# Shaping a nanobody against a bacterial nucleotidyltransferase domain protein

The target is a bacterial protein containing a nucleotidyltransferase domain. The site spans helices, strands and loops, mixing aromatic side chains with charged ones.

Target sequence: MNPKKIDLSQIINAILREVDAEKVILFGSRARGDNKPTSDLDLLVIEKGKFSKERSRWNETKKIRMALKDYKISKDILVFTEEEVNYWKDSINHIIPTCLEEGKVLYERS

Starting nanobody: DVQLQESGGGLVQAGGSLRLSCAASGSTSNIPESGWWRQAPGKEREFVARISGIGRTDLADSVKGRFTISIDSAENTLALQMNRLKPEDTAVYYCFAFFRREYWGQGTQVTVSS

Folding the sequences together gives this model.
Amino acid sequence: MNPKKIDLSQIINAILREVDAEKVILFGSRARGDNKPTSDLDLLVIEKGKFSKERSRWNETKKIRMALKDYKISKDILVFTEEEVNYWKDSINHIIPTCLEEGKVLYERS
Amino acid sequence: DVQLQESGGGLVQAGGSLRLSCAASGSTSNIPESGWWRQAPGKEREFVARISGIGRTDLADSVKGRFTISIDSAENTLALQMNRLKPEDTAVYYCFAFFRREYWGQGTQVTVSS
Repeated sequence: MNPKKIDLSQIINAILREVDAEKVILFGSRARGDNKPTSDLDLLVIEKGKFSKERSRWNETKKIRMALKDYKISKDILVFTEEEVNYWKDSINHIIPTCLEEGKVLYERS
Repeated sequence: DVQLQESGGGLVQAGGSLRLSCAASGSTSNIPESGWWRQAPGKEREFVARISGIGRTDLADSVKGRFTISIDSAENTLALQMNRLKPEDTAVYYCFAFFRREYWGQGTQVTVSS
């Protein structure tokens, strides 16, 4: 079986079919441009609203991972709410500022 | 990688209290979600409680008002305070953390006698 090649446009479409994202940000080596073909796929998915029993961070993340299962590379999928992003955006020891500073916005709701 | 270790389980009489702790490698401030599940003999693992990195909590209906979940940032531990315990709370309690992927502890036994 040939592993599916990275196509960011198709990846975004797959994510949007599963979750109601406000923004999707590529971060890490692929965003910086210093990646190898085997590098992780690092994505921050930002959703509006709060997580609940009916819509949990865990289930949202699992839906995204299942939609991307045919990409045979390690995936670092972070799912945060807008409230959480605003909470952490100025915290020097958190991953969110790094994602916002080095990341490339692949999708943003107009 | 994250490793999780539960402690605080044991035998307690109905109506009593226990406090479970879960130690994680690294800082809990970057873990967006952590919590507890439990499994009674012959039953499927069931959700007990979760807490986000910003302190938002969600508890199963069967434990609301009796259990409290918290993070001790000074000690980098996740805690479950269990009050007014009932025999039906008897189970192995598992700590979990959702830090980029799922991590689970080995479990700690809680036994509530009548």

Numbering is sequential along each chain and follows no antibody scheme. The nanobody's first binding loop, CDR1, meets target R57, F80 and N93 to I95. CDR2 lies against target K50 and the helix bearing E83, E84, Y87 and W88, while CDR3 reaches target W58, T61 and D76.

All structures and binding effects here are computed predictions, not experimental measurements. Each candidate makes swaps in the working design, the best nanobody so far, and is compared with it.

## 1. Positions 29 and 30

This candidate swaps S to Y at position 29 and N to R at position 30. Binder S29 has no stable contact, while N30 rests on target H94 and hydrogen-bonds to the backbone of N93 and I95. Predicted binding is reduced, and the starting design stays. No reliable pose emerges. Added bulk may crowd the target loop, but neither swap can be singled out.

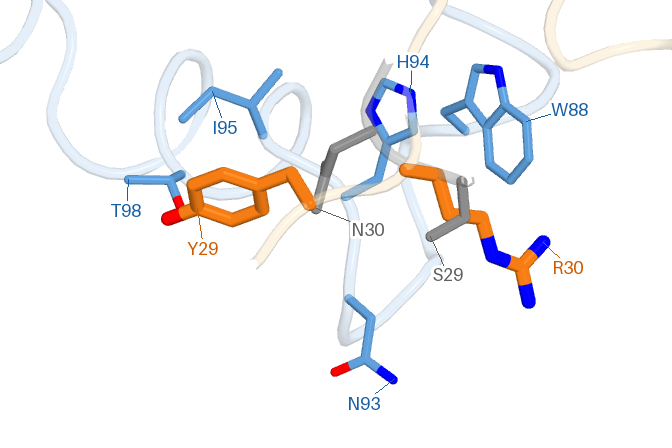
S to Y at position 29 and N to R at position 30, with old side chains gray, new ones orange, and target residues including N93, H94 and I95 blue. Dashes in these pictures mark polar contacts in a single prediction; the description keeps to bonds found in a majority of the models.

## 2. Positions 30 and 56

N to D at position 30, beside that same loop, accompanies R to N at position 56. Binder R56 forms a salt bridge with target E83 but lies against the positive K50. Predicted binding is improved, and both swaps are kept. Binder D30 touches target H94 and I95, retaining the I95 backbone bond, and N56 hydrogen-bonds to target E83. Relief of charge repulsion may contribute.

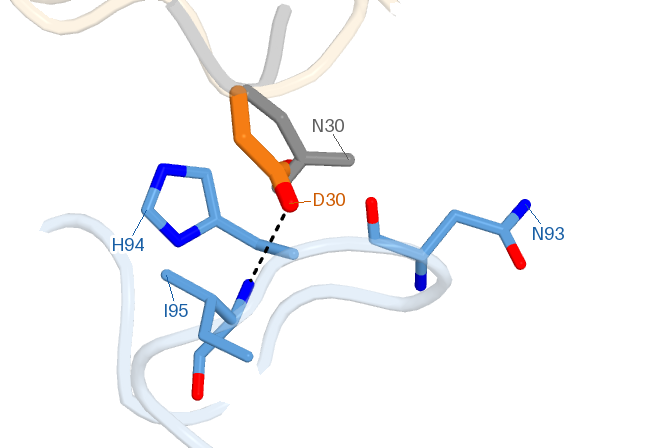
N to D at position 30, with target N93, H94 and I95.

## 3. Position 54

The swap I to Y at position 54 replaces a side chain nestled among target E83, E84, Y87 and W88. It is predicted to be very damaging and is dropped. The complex cannot be modelled with confidence, perhaps because tyrosine is too large for this spot.

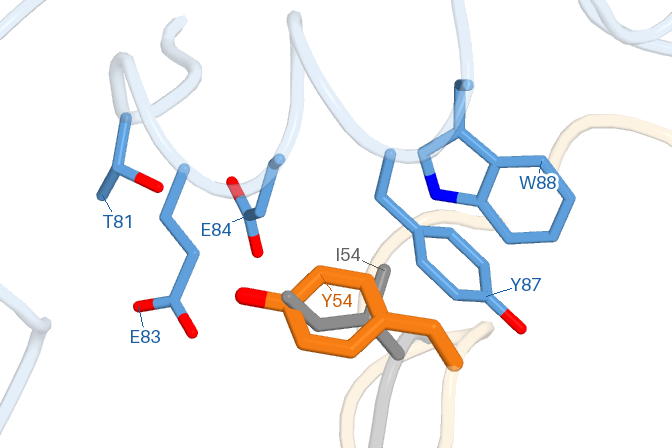
I to Y at position 54, with target E83, E84, Y87 and W88.

## 4. Position 53

G to P at position 53 alters a residue that only grazes target W88. Predicted binding is sharply reduced, so glycine stays. No dependable pose results; proline may forbid a backbone shape that CDR2 needs.

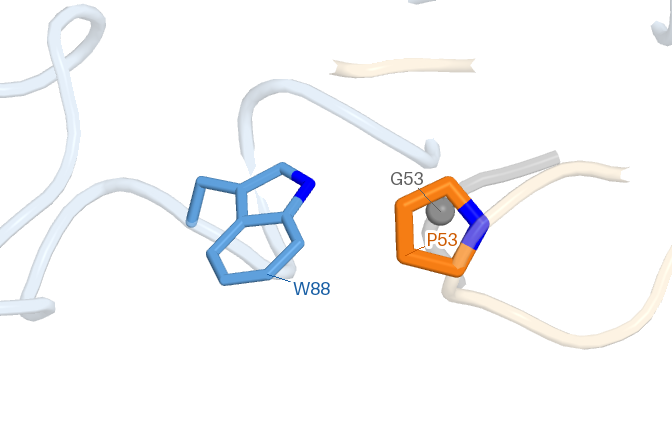
G to P at position 53, with target W88.

## 5. Position 32

Next comes P to E at position 32. The proline lies against target R57 and F80, and its backbone hydrogen-bonds to R57. Predicted binding is reduced, and the swap is discarded. Glutamate keeps these contacts, although binder N56 loses its bond to target E83. Proline's rigidity may help shape CDR1.

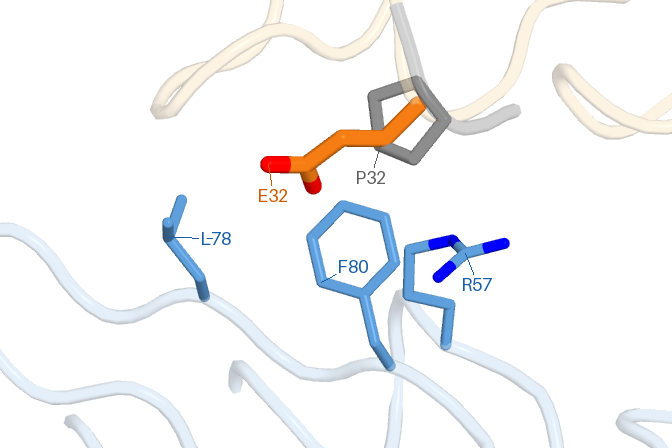
P to E at position 32, with target R57, L78 and F80.

## 6. Position 56

N to L at position 56 replaces the amide that hydrogen-bonds to target E83. The swap is predicted to be highly damaging, and asparagine remains. The nanobody's placement becomes uncertain, plausibly because a nonpolar side chain is poorly suited to charged neighbours.

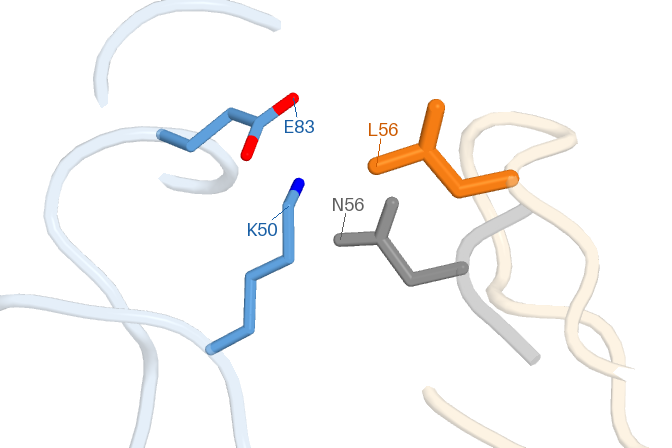
N to L at position 56, with target K50 and E83.

## 7. Position 29

The swap is S to V at position 29, where serine now brushes target N93 and H94. Predicted binding is greatly improved, and valine joins the working design. It makes no lasting target contact, and binder N56 loses its bond to target E83, so the contacts do not explain the gain.

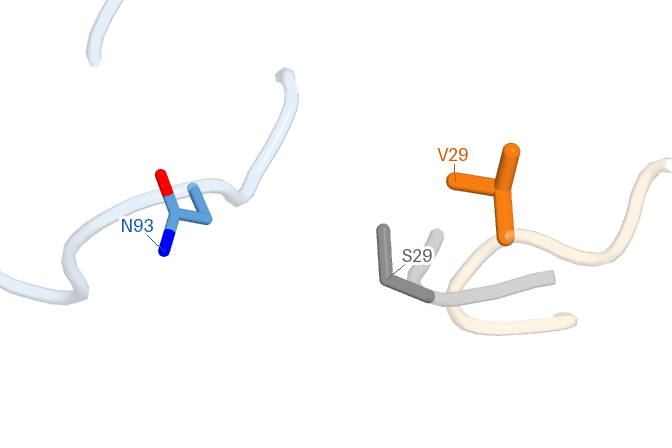
S to V at position 29, with target N93.

## 8. Positions 33 and 96

E to G at position 33 is paired with F to Y at position 96. Binder E33 forms a salt bridge with target R57, and binder F96 sits against target W58. With predicted binding greatly reduced, neither is kept. No trustworthy pose is found. The missing charge, the added hydroxyl or both could be responsible.

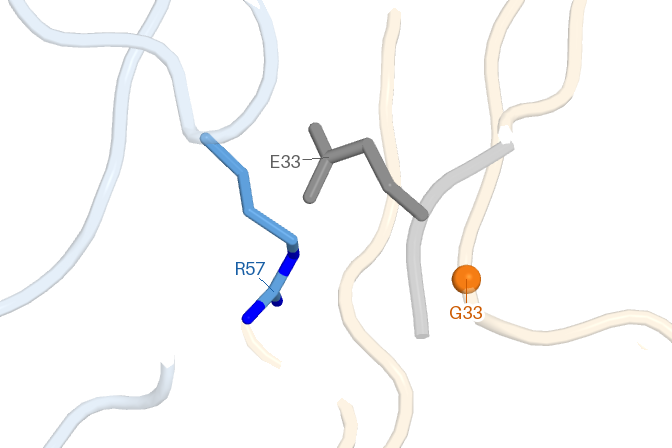
E to G at position 33, laid onto the earlier design's pose, with target R57.

## 9. Position 52

S to H at position 52 enlarges a residue in faint contact with target R57 and E84. This is predicted to be severely damaging and is set aside. Histidine reaches target F51 and hydrogen-bonds to R57, but binder R50 loses its hold on target F51, and binder E33 its packing with target R57. The ring seems to displace useful neighbours.

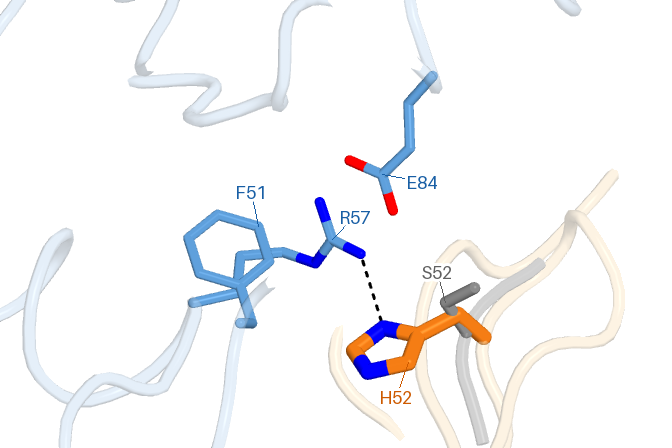
S to H at position 52, with target F51, R57 and E84.

## 10. Positions 32 and 99

This candidate combines P to A at position 32 with F to D at position 99. The proline contacts target R57 and F80; the phenylalanine skims target L78. Predicted binding is much reduced, and the working design stands. Alanine preserves proline's contacts, while aspartate finds no steady partner. Packing against target R57 and K53 thins elsewhere, suggesting a shifted interface.

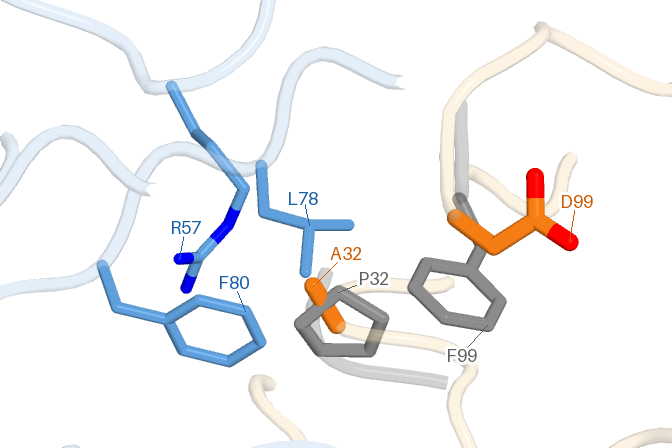
P to A at position 32 and F to D at position 99, with target R57, L78 and F80.

## 11. Positions 56 and 99

N to L at position 56 comes with F to Y at position 99. The asparagine now only lightly touches target K50 and E83, as the phenylalanine does target L78. The pair is predicted to be very damaging and is dropped. As in candidate 6, no reliable pose appears, which casts suspicion on leucine and leaves tyrosine's effect unknown.

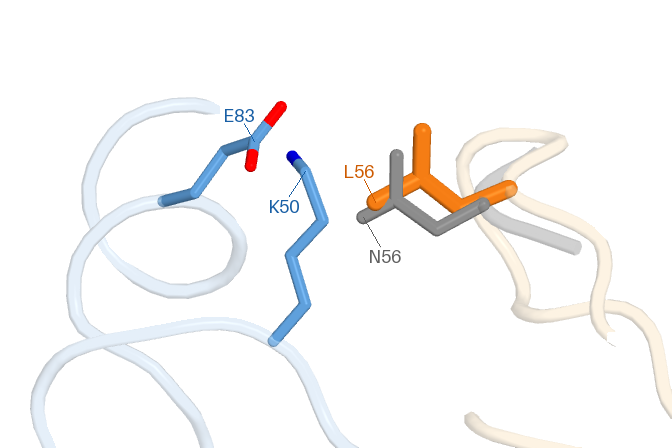
N to L at position 56, with target K50 and E83.

## 12. Position 30

D to N at position 30 restores the original residue where aspartate leans on target H94. Predicted binding is essentially unchanged, so aspartate stays. Asparagine contacts target H94 and I95 and bonds to the I95 backbone. Charge appears unnecessary here, hinting that position 56 supplies the gain in candidate 2.

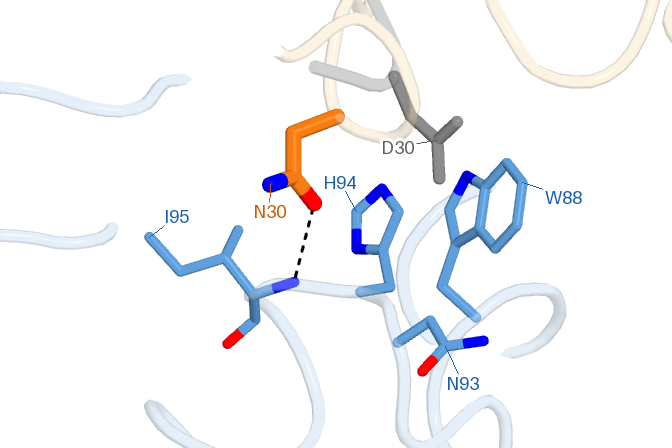
D to N at position 30, with target N93, H94 and I95.

## 13. Position 52

S to D at position 52 adds a charge where serine grazes target R57 and E84. The swap is predicted to be advantageous and is carried forward. Aspartate lies near the like-charged target E84, which cannot explain the gain. However, binder N56 now hydrogen-bonds to target K50 and E83, so CDR2 may be better seated.

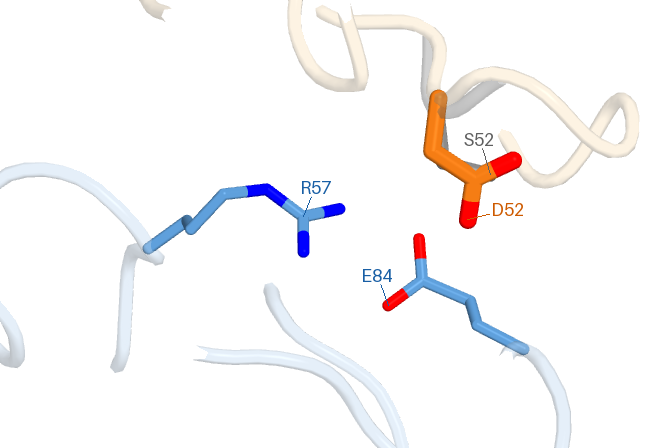
S to D at position 52, with target R57 and E84.

## 14. Position 96

F to V at position 96 removes a ring that rests on target W58. Predicted binding is strongly reduced, and phenylalanine is retained. Valine makes no persistent contact, binder W37 loses target W58, and binder F98 loses target R57 and T61. The ring probably supports a whole aromatic cluster.

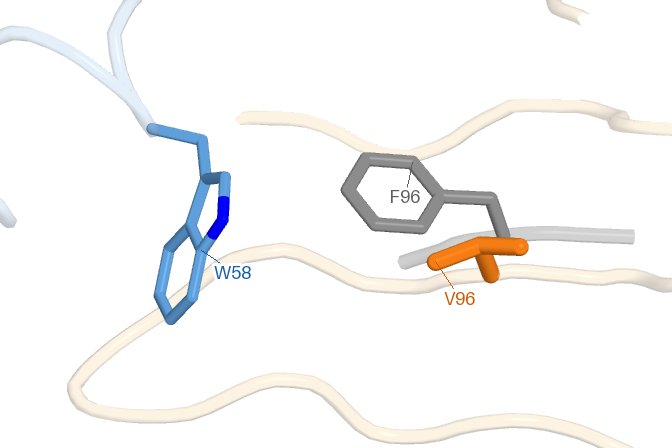
F to V at position 96, with target W58.

## 15. Positions 32 and 54

P to G at position 32 accompanies I to V at position 54. The proline meets target R57 and F80, and the isoleucine target E83, E84, Y87 and W88. Together they are predicted to be highly damaging swaps, and neither is adopted. Glycine scarcely reaches the target, and valine misses target W88. Either loss could matter.

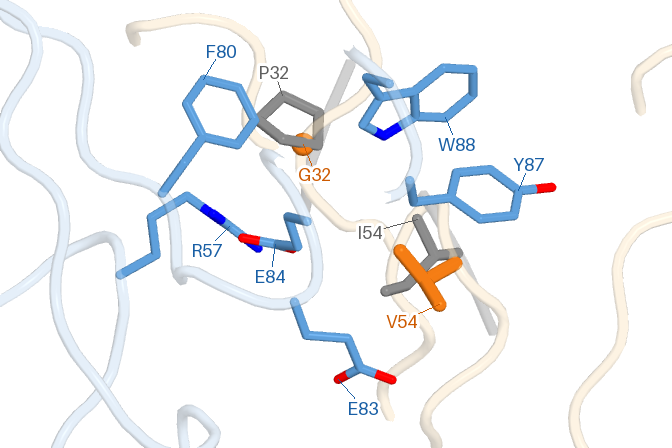
P to G at position 32 and I to V at position 54, with target R57, F80, Y87 and W88.

## 16. Position 32

P to A at position 32, against target R57 and F80, is now made alone. Predicted binding is greatly reduced, so proline stays. Alanine holds the same contacts, while binder D30 shifts its packing from target H94 to I95. Lost rigidity is again a plausible cause, and this swap alone could account for candidate 10.

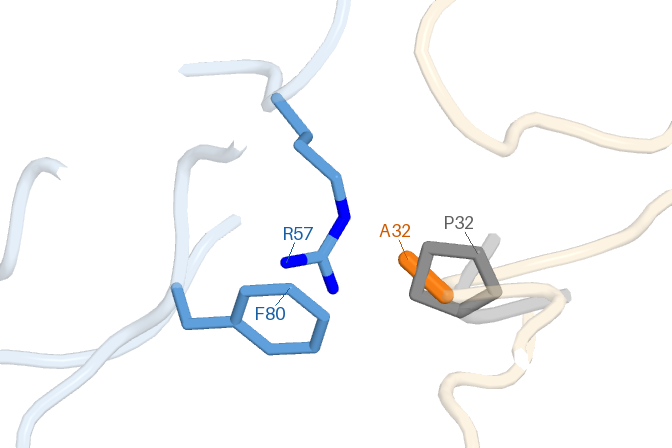
P to A at position 32, with target R57 and F80.

## The resulting design and its lessons

The best design is candidate 13, with predicted binding greatly improved over the start. It carries S to V at position 29, N to D at position 30, S to D at position 52 and R to N at position 56.

Final nanobody: DVQLQESGGGLVQAGGSLRLSCAASGSTVDIPESGWWRQAPGKEREFVARIDGIGNTDLADSVKGRFTISIDSAENTLALQMNRLKPEDTAVYYCFAFFRREYWGQGTQVTVSS

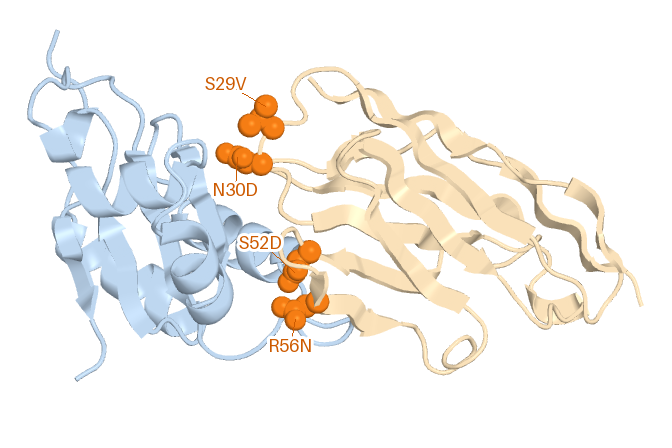
The final complex, with the target pale blue, the nanobody pale orange and side chains that differ from the start as orange spheres.

The predictions favor an aromatic cluster of binder W37, F96, F98 and W104 around target W58, with binder I54 fitted against the target helix. Salt bridges join binder E33 to target R57 and binder R100 to target D76, though neither is tested alone.

In CDR1 they favor proline at 32, valine at 29, and either aspartate or asparagine at 30. In CDR2 they favor small polar residues, aspartate at 52 and asparagine at 56. They argue against replacing binder P32, shrinking F96, or introducing a bulky ring at 52 or 54, proline at 53 or leucine at 56.